The binder, a nanobody, covers a patch of helix and adjoining loops on a (2Fe-2S)-binding protein from Planctomycetota. All structures and outcomes here are computational predictions, not experimental measurements.

The target sequence, which may be one domain of the protein, is: MNLDDPICLCHHVSLRKLLSFARRVQPKHPSQMADCLGAGTGCGWCIPTLSRIAEDPDGFRLDTSPEQYAAARKEYRRSGERPSLDDTNAPSGGEPNRDSP

The starting nanobody is: QVQLVESGGGSVQAGGSLRLSCAASGRTFSELWMAWFRQAPGKERENVAVILAGGGFAYYAESVKGRFTISRDNAKNTVYLQMNSLKPEDTAVYYCAAQDYYSWGITSEYYYDYWGQGTQVTVSS

This is the structural model for those sequences.
């Protein structure tokens, strides 16, 4: 995943915007990342990734391709279960499902 | 605790406009996620609009997009709903709601802990 690739696919929020937001705001709680263009408030797929960005924006890495990331999201929306992302910084397990508005 | 008081409801002809206000007191308003819900007679209460604490993101139900605008004034501890091009289908009791930012959800009433008493909006044809 590169800086211009979307992390929140529901609201089309790029990694660049999320990293910049996290560095500037230093959110006290991961859900405050939602103030960055509504990230995480749709289907909920990106919530674990947003939490990692909030926790350590300078150390964050996601080696998953945009295509693999989007495919895993499709499976999550279909089944409610999070496919594993093969990444050194990827969080394990899924957060509670949230329906997209 | 947070107390919410709506105002600005009333009757208007179709095509008209109304502006709802919701004054908040109690906790720090600038950290709350604010929403408007509405309930028409015989219908379930539904989300109309949401504005997050930063004020940079707003969500709208599909039925009101382009006609309604949610905004907030943190200096006045107030959230607004500007309703334009009103239709008879918009007739409902409108509720102001608030939540802390700990959930990621915005559209279900389950996410909102604080509610106003509601204000009636009636749109005649």
């Amino acid at each position: 995943m590169n800086l211009d690739d979307p992390i929140c696919l529901c609201h089309h929020v790029s990694l660049r915007k999320l990293l910049s937001f996290a560095r500037r705001v230093q959110p006290k709680h991961p859900s405050q990342m939602a103030d960055c263009l509504g990230a995480g408030t749709g289907c909920g797929w990106c919530i674990p990734t947003l939490s990692r960005i909030a926790e350590d924006p300078d150390g964050f890495r996601l080696d998953t391709s945009p295509e693999q990331y989007a495919a895993a999201r499709k499976e999550y929306r279909r089944s409610g279960e999070r496919p594993s992302l093969d990444d050194t910084n990827a969080p394990s397990g899924g957060e509670p499902n949230r329906d997209s508005p | 605790q947070v107390q919410l008081v709506e105002s600005g409801g009333g009757s208007v002809q179709a095509g008209g406009s109304l502006r709802l206000s919701c004054a908040a007191s109690g906790r720090t308003f600038s950290e709350l996620w604010m929403a408007w819900f509405r309930q028409a007679p015989g219908k379930e209460r539904e989300n109309v609009a949401v504005i997050l604490a930063g004020g940079g993101f707003a969500y709208y139900a599909e039925s009101v997009k382009g006609r309604f605008t949610i905004s907030r004034d943190n200096a006045k501890n107030t959230v607004y709903l500007q309703m334009n091009s009103l239709k008879p289908e918009d007739t409902a009791v409108y509720y102001c709601a608030a939540q802390d930012y700990y959930s990621w959800g915005i559209t279900s009433e389950y996410y909102y802990d604080y509610w106003g008493q509601g204000t009636q909006v009636t749109v005649s044809s």

Residues are numbered sequentially along each chain, not by an antibody scheme. At the outset, the binder's CDR1 and CDR2 loops lie over target A34 and its neighbours, while CDR3 spans the helices bearing target S31 and I47. Each mutant is built on and compared with the current lead, initially this starting design.

What happens when G54→T and G56→D in CDR2 are combined with S103→T in CDR3? The mutant is expected to enhance affinity and becomes the current lead. Binder G54 hydrogen-bonded to target D35 through its own backbone; T54 bonds to the backbone of D35 and also rests against that residue. D56 grazes target L37, where glycine had no steady contact, and T103 keeps a light touch on target S31 while adding one on N97. The closer fit around D35 may help, but no edit can be credited alone.

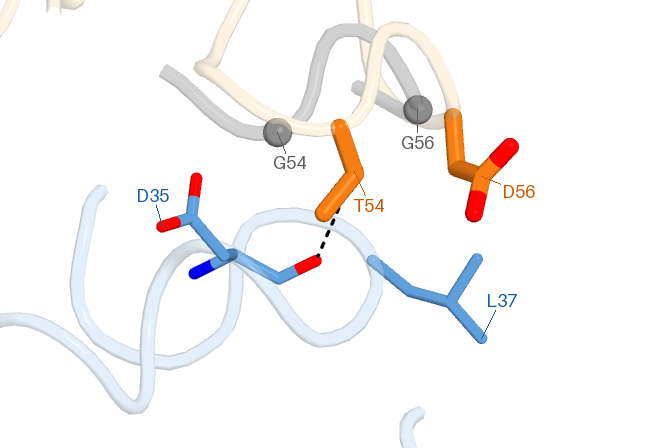
G54→T and G56→D beside target D35 and L37, with old side chains in gray, new ones in orange and target residues in blue. Only one of the repeated predictions is pictured each time, with dashes for its possible hydrogen bonds; a bond that most other predictions lack is treated as absent in the text.

How does W104→F in CDR3 fare? It is expected to leave affinity about the same, so tryptophan stays. Binder W104 nestles among target P30, S31, M33, A34, G40, I47 and L50, a largely nonpolar pocket. Phenylalanine reaches all of these and A39 too, although binder T54 loses its hydrogen bond to D35. A smaller aromatic ring seems an adequate substitute.

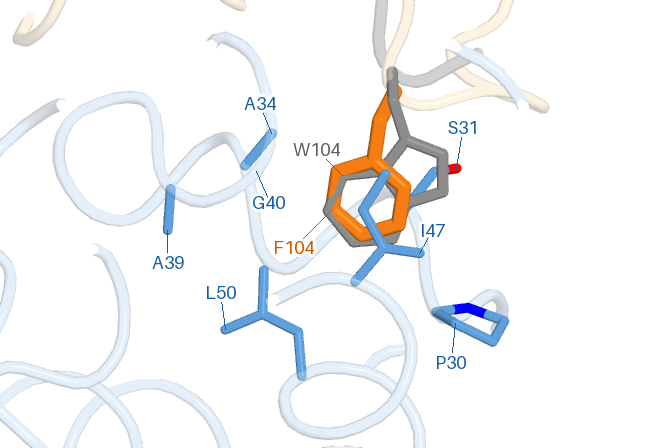
W104→F among target P30, S31, A34, A39, G40, I47 and L50.

Does Y102→K in CDR3 make a difference? Predicted affinity hardly moves, and the current lead is unchanged. The tyrosine lies against target H29, whereas lysine only brushes H29 and S31. Binder Y101 also loses a hydrogen bond to target Q32. Since neither loss carries an evident cost, these contacts are probably secondary.

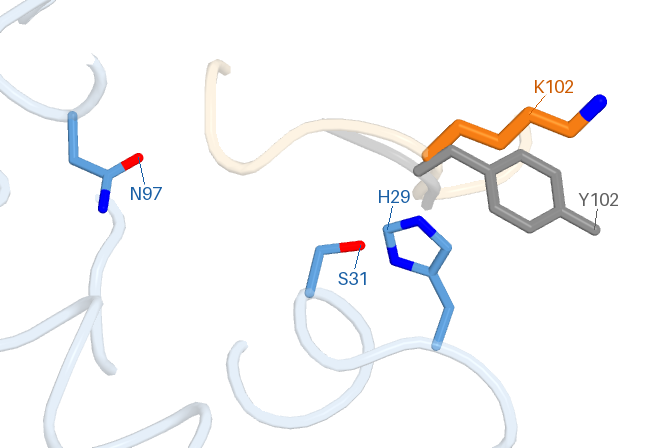
Y102→K with target H29, S31 and N97.

What follows from F57→Q in CDR2? This edit is expected to reduce affinity sharply and is dropped. Binder F57 covers target H11, L37 and G38, but with glutamine the complex cannot be modelled reliably, so there are no new contacts to compare. A flexible polar amide is presumably a poor replacement for a flat, hydrophobic ring on these loops.

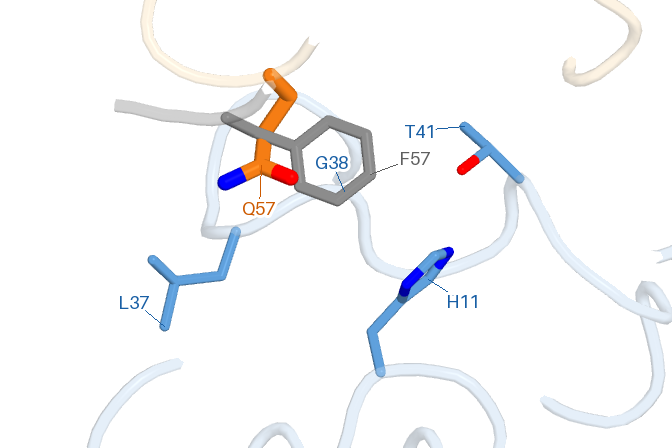
F57→Q with target H11, L37, G38 and T41.

What does Y111→P in CDR3 do? The mutant is expected to reduce affinity and is set aside. The tyrosine only skims target D99, while proline meets target T41 through G44 and I47 as the whole binder shifts. Binder W33 now reaches target T41, Y59 reaches H11, and Y101 hydrogen-bonds to D35. In exchange, binder W33 and A53 lose their hydrogen bonds to D35, and L52 leaves A34. The new contacts apparently do not make up for the original ones.

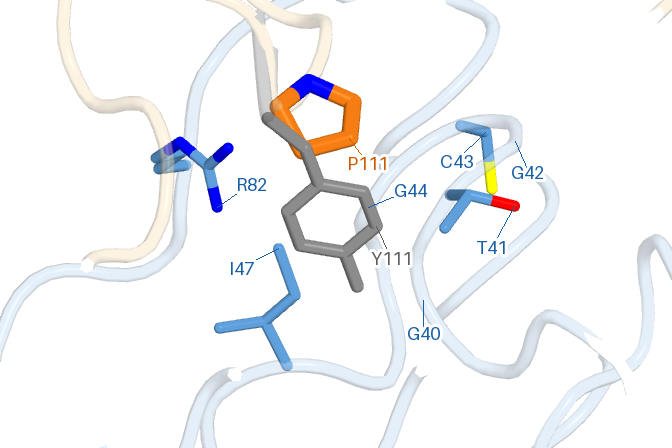
Y111→P with target G40 through G44, I47 and R82, the old binder laid onto the new pose.

How does W104→M compare with the current lead? A large reduction in affinity is expected, and tryptophan is retained. The ring's contacts, from target P30 across to L50, give way to a complex with no dependable pose. Methionine is hydrophobic, yet phenylalanine was tolerated where it is not, which suggests that the pocket needs a broad, rigid ring as well as nonpolar surface.

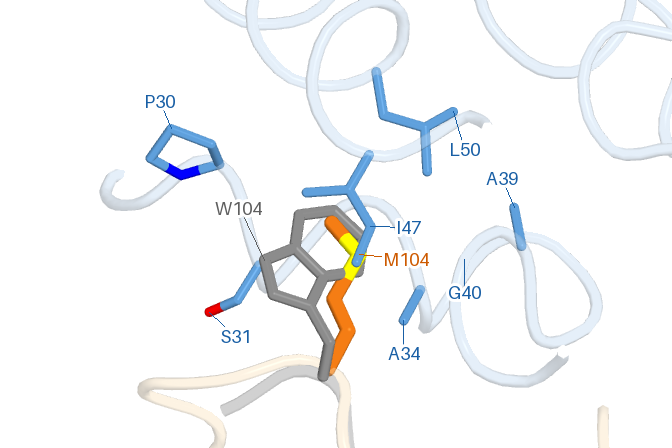
W104→M with target P30, S31, A34, A39, G40, I47 and L50.

What is the effect of L52→F in CDR2? It is expected to reduce affinity, so leucine remains. Binder L52 sits on target A34; phenylalanine leaves that residue for G38 and T41. Binder W104 also loses touch with target M33. The ring may be too bulky for the space over A34, disturbing the neighbouring fit.

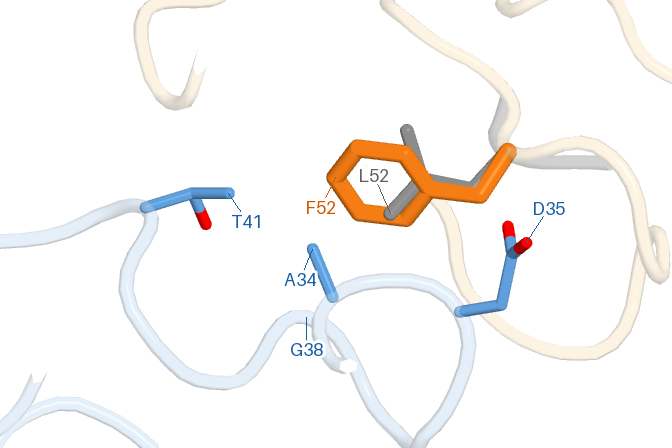
L52→F with target A34, D35, G38 and T41.

What about Y101→P in CDR3? The edit is expected to enhance affinity, making this mutant the current lead. Proline keeps the tyrosine's backbone hydrogen bond to target S31 and its packing against Q32, while giving up the hydrogen bond to Q32. The contacts alone do not explain the gain. One possibility is that proline, whose ring restricts backbone rotation, holds the loop in a shape suited to binding.

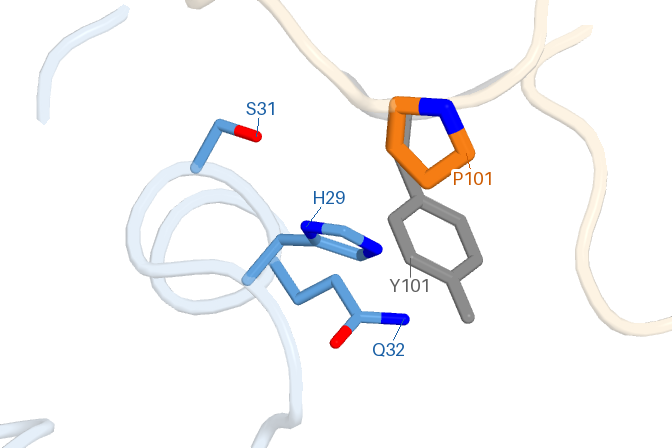
Y101→P with target H29, S31 and Q32.

Where does F57→L lead? Affinity is expected to fall steeply, and the edit is discarded. Leucine still meets target L37 but loses the contacts that phenylalanine makes with H11 and G38. Together with the glutamine mutant, this suggests that the site needs the reach and flat face of a ring, which a branched aliphatic side chain cannot supply.

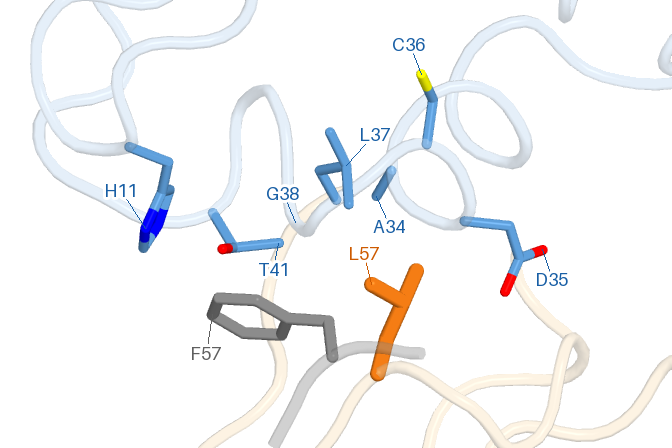
F57→L with target H11, A34 through G38, and T41.

Does D100→E in CDR3 change anything? Essentially no change in affinity is expected, and aspartate stays. Neither side chain makes lasting contact with the target. Lengthening the residue by one carbon while keeping its charge plausibly leaves the interface as it was.

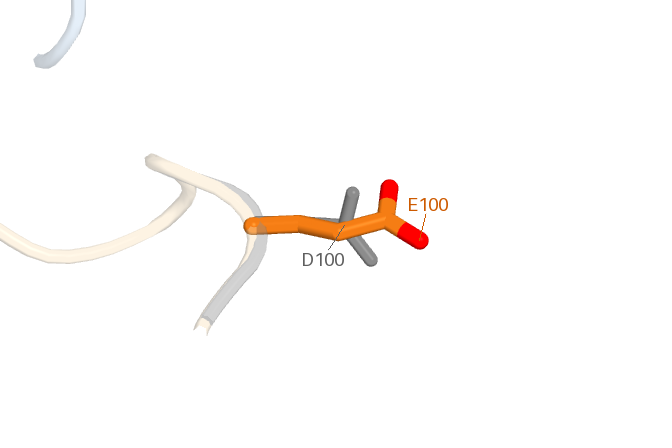
D100→E, with no target residue near enough to be drawn.

How does L52→Y turn out? It is expected to reduce affinity greatly and is not kept. Tyrosine retains leucine's contact with target A34 and extends to T41, but binder I106 loses its own contact with T41, and W104 loses M33. As with phenylalanine, an aromatic ring here seems to intrude on space that CDR3 needs.

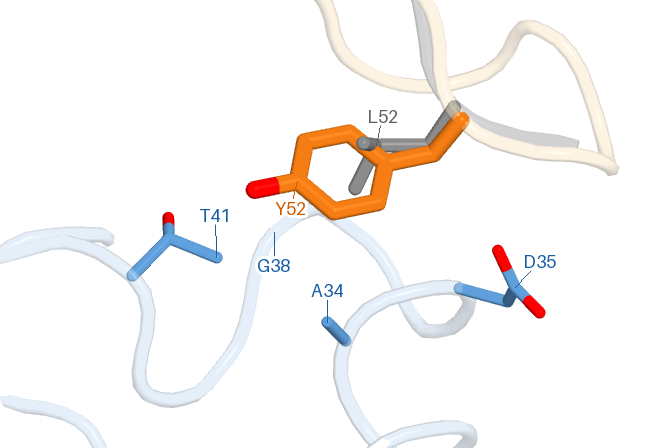
L52→Y with target A34, D35, G38 and T41.

What comes of making T54→S and D56→I in CDR2 together with Y102→K in CDR3? The combination is expected to reduce affinity, so the current lead stands. Serine hydrogen-bonds to target D35 through its own backbone but lacks threonine's packing there, although binder L52 gains contact with D35. Isoleucine, like the aspartate it replaces, only grazes target L37. Lysine gives up target H29 and just brushes S31. Y102→K alone was neutral in an earlier lead, which casts suspicion on the CDR2 edits without singling out either.

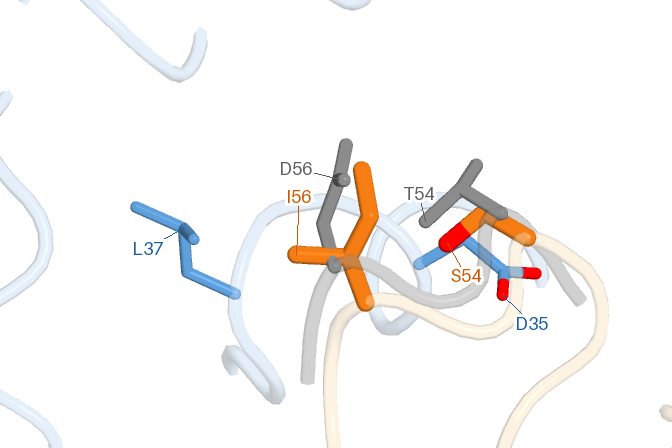
T54→S and D56→I beside target D35 and L37.

What does A53→I in CDR2 bring? Reduced affinity is expected, and alanine is kept. Isoleucine preserves the backbone hydrogen bond to target D35 and adds side-chain contact with it, as does binder L52. More contact is not necessarily favorable: crowding a charged carboxylate with hydrocarbon may deprive it of water without offering a polar partner.

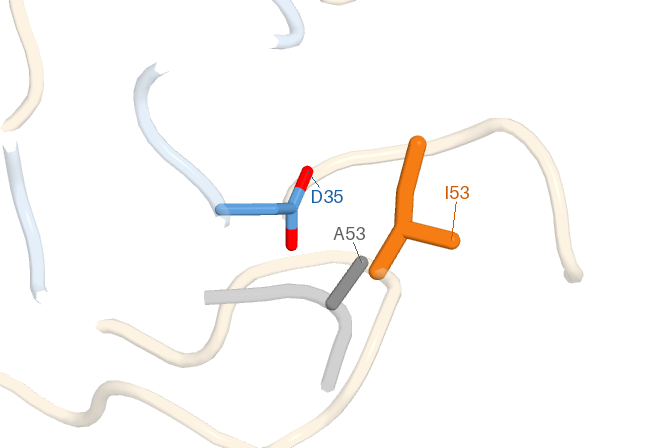
A53→I beside target D35.

What results from Q99→K in CDR3? This mutant is expected to enhance affinity and takes over as the current lead. Neither glutamine nor lysine touches the target steadily. Elsewhere, however, binder Y102 and T103 gain backbone hydrogen bonds to target S31, while W104 loses contact with M33. The benefit is probably indirect, with lysine favoring a loop shape that presents the backbone to S31.

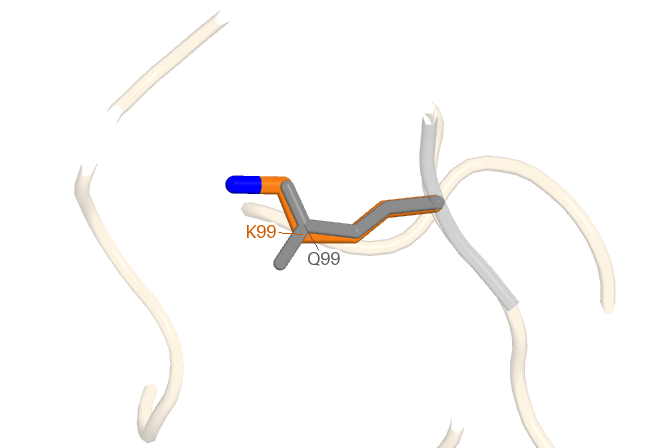
Q99→K, with no target residue close enough to appear.

How does the binder respond to W104→D? The edit is expected to reduce affinity drastically and is rejected. Tryptophan contacts target P30, S31, A34, G40, I47 and L50, whereas the aspartate mutant yields no trustworthy pose. A short, charged side chain would leave this pocket underfilled and be costly to bury, in keeping with the apparent need for an aromatic ring.

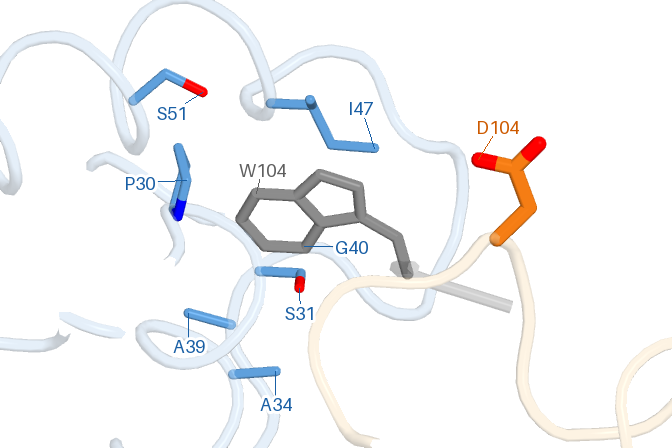
W104→D laid onto the current lead's pose, with target P30, S31, A34, A39, G40, I47 and S51.

What happens with F57→Y in CDR2 alongside T103→D and I106→L in CDR3? Together they are expected to reduce affinity by a wide margin, and none is adopted. Each keeps its predecessor's partners: Y57 covers target H11, L37 and G38, D103 bonds through its backbone to S31, and L106 meets T41. Binder Y102 loses its backbone hydrogen bond to S31, while T54 regains packing and a hydrogen bond at D35 that the current lead lacks. These small shifts do not explain so large a drop, and the blame cannot be assigned to one edit.

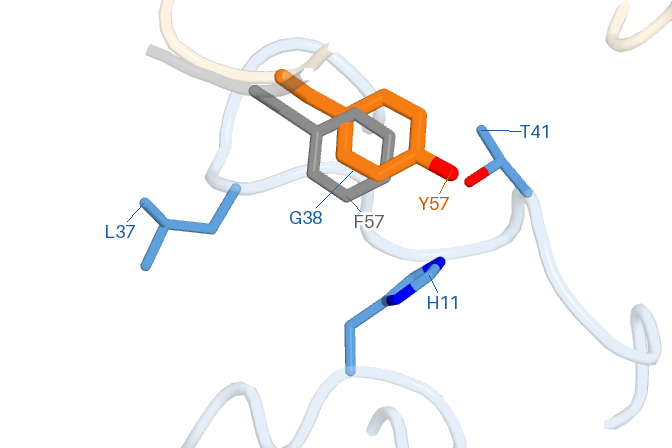
F57→Y with target H11, L37, G38 and T41.

The best design overall carries G54→T, G56→D, Q99→K, Y101→P and S103→T. Its predicted affinity is far better than that of the starting nanobody, and its interface is modelled with moderate confidence.

Its sequence is: QVQLVESGGGSVQAGGSLRLSCAASGRTFSELWMAWFRQAPGKERENVAVILATGDFAYYAESVKGRFTISRDNAKNTVYLQMNSLKPEDTAVYYCAAKDPYTWGITSEYYYDYWGQGTQVTVSS

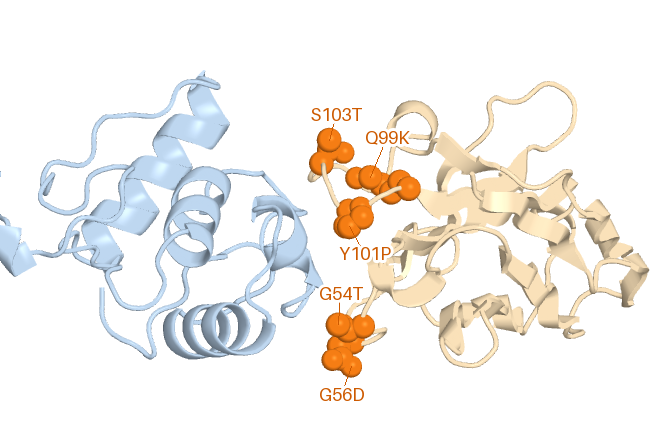
The whole final complex, with the target in pale blue, the binder in pale orange and side chains that differ from the start as orange spheres.

Against this target, the predictions favor an interface carried by aromatic rings at binder positions 104 and 57. Tryptophan or phenylalanine at 104 suits the pocket around target P30, A34, I47 and L50, and phenylalanine at 57 spans H11, L37 and G38. Between them, the models prefer leucine at 52 over target A34 and a small alanine at 53, whose backbone joins binder W33 in hydrogen-bonding to D35. Binder I106 rests on target T41, though it was never varied alone.

The predictions also favor a CDR3 whose backbone at 101 to 103 bonds to target S31, with proline at 101 and lysine at 99. T54, D56 and T103 are supported as a group, while positions 100 and 102 each tolerate the one substitution tried. The predictions disfavor the non-aromatic replacements tried at 57 and 104, aromatic bulk at 52, isoleucine at 53, and a proline at 111 that moves the binder out of its pose.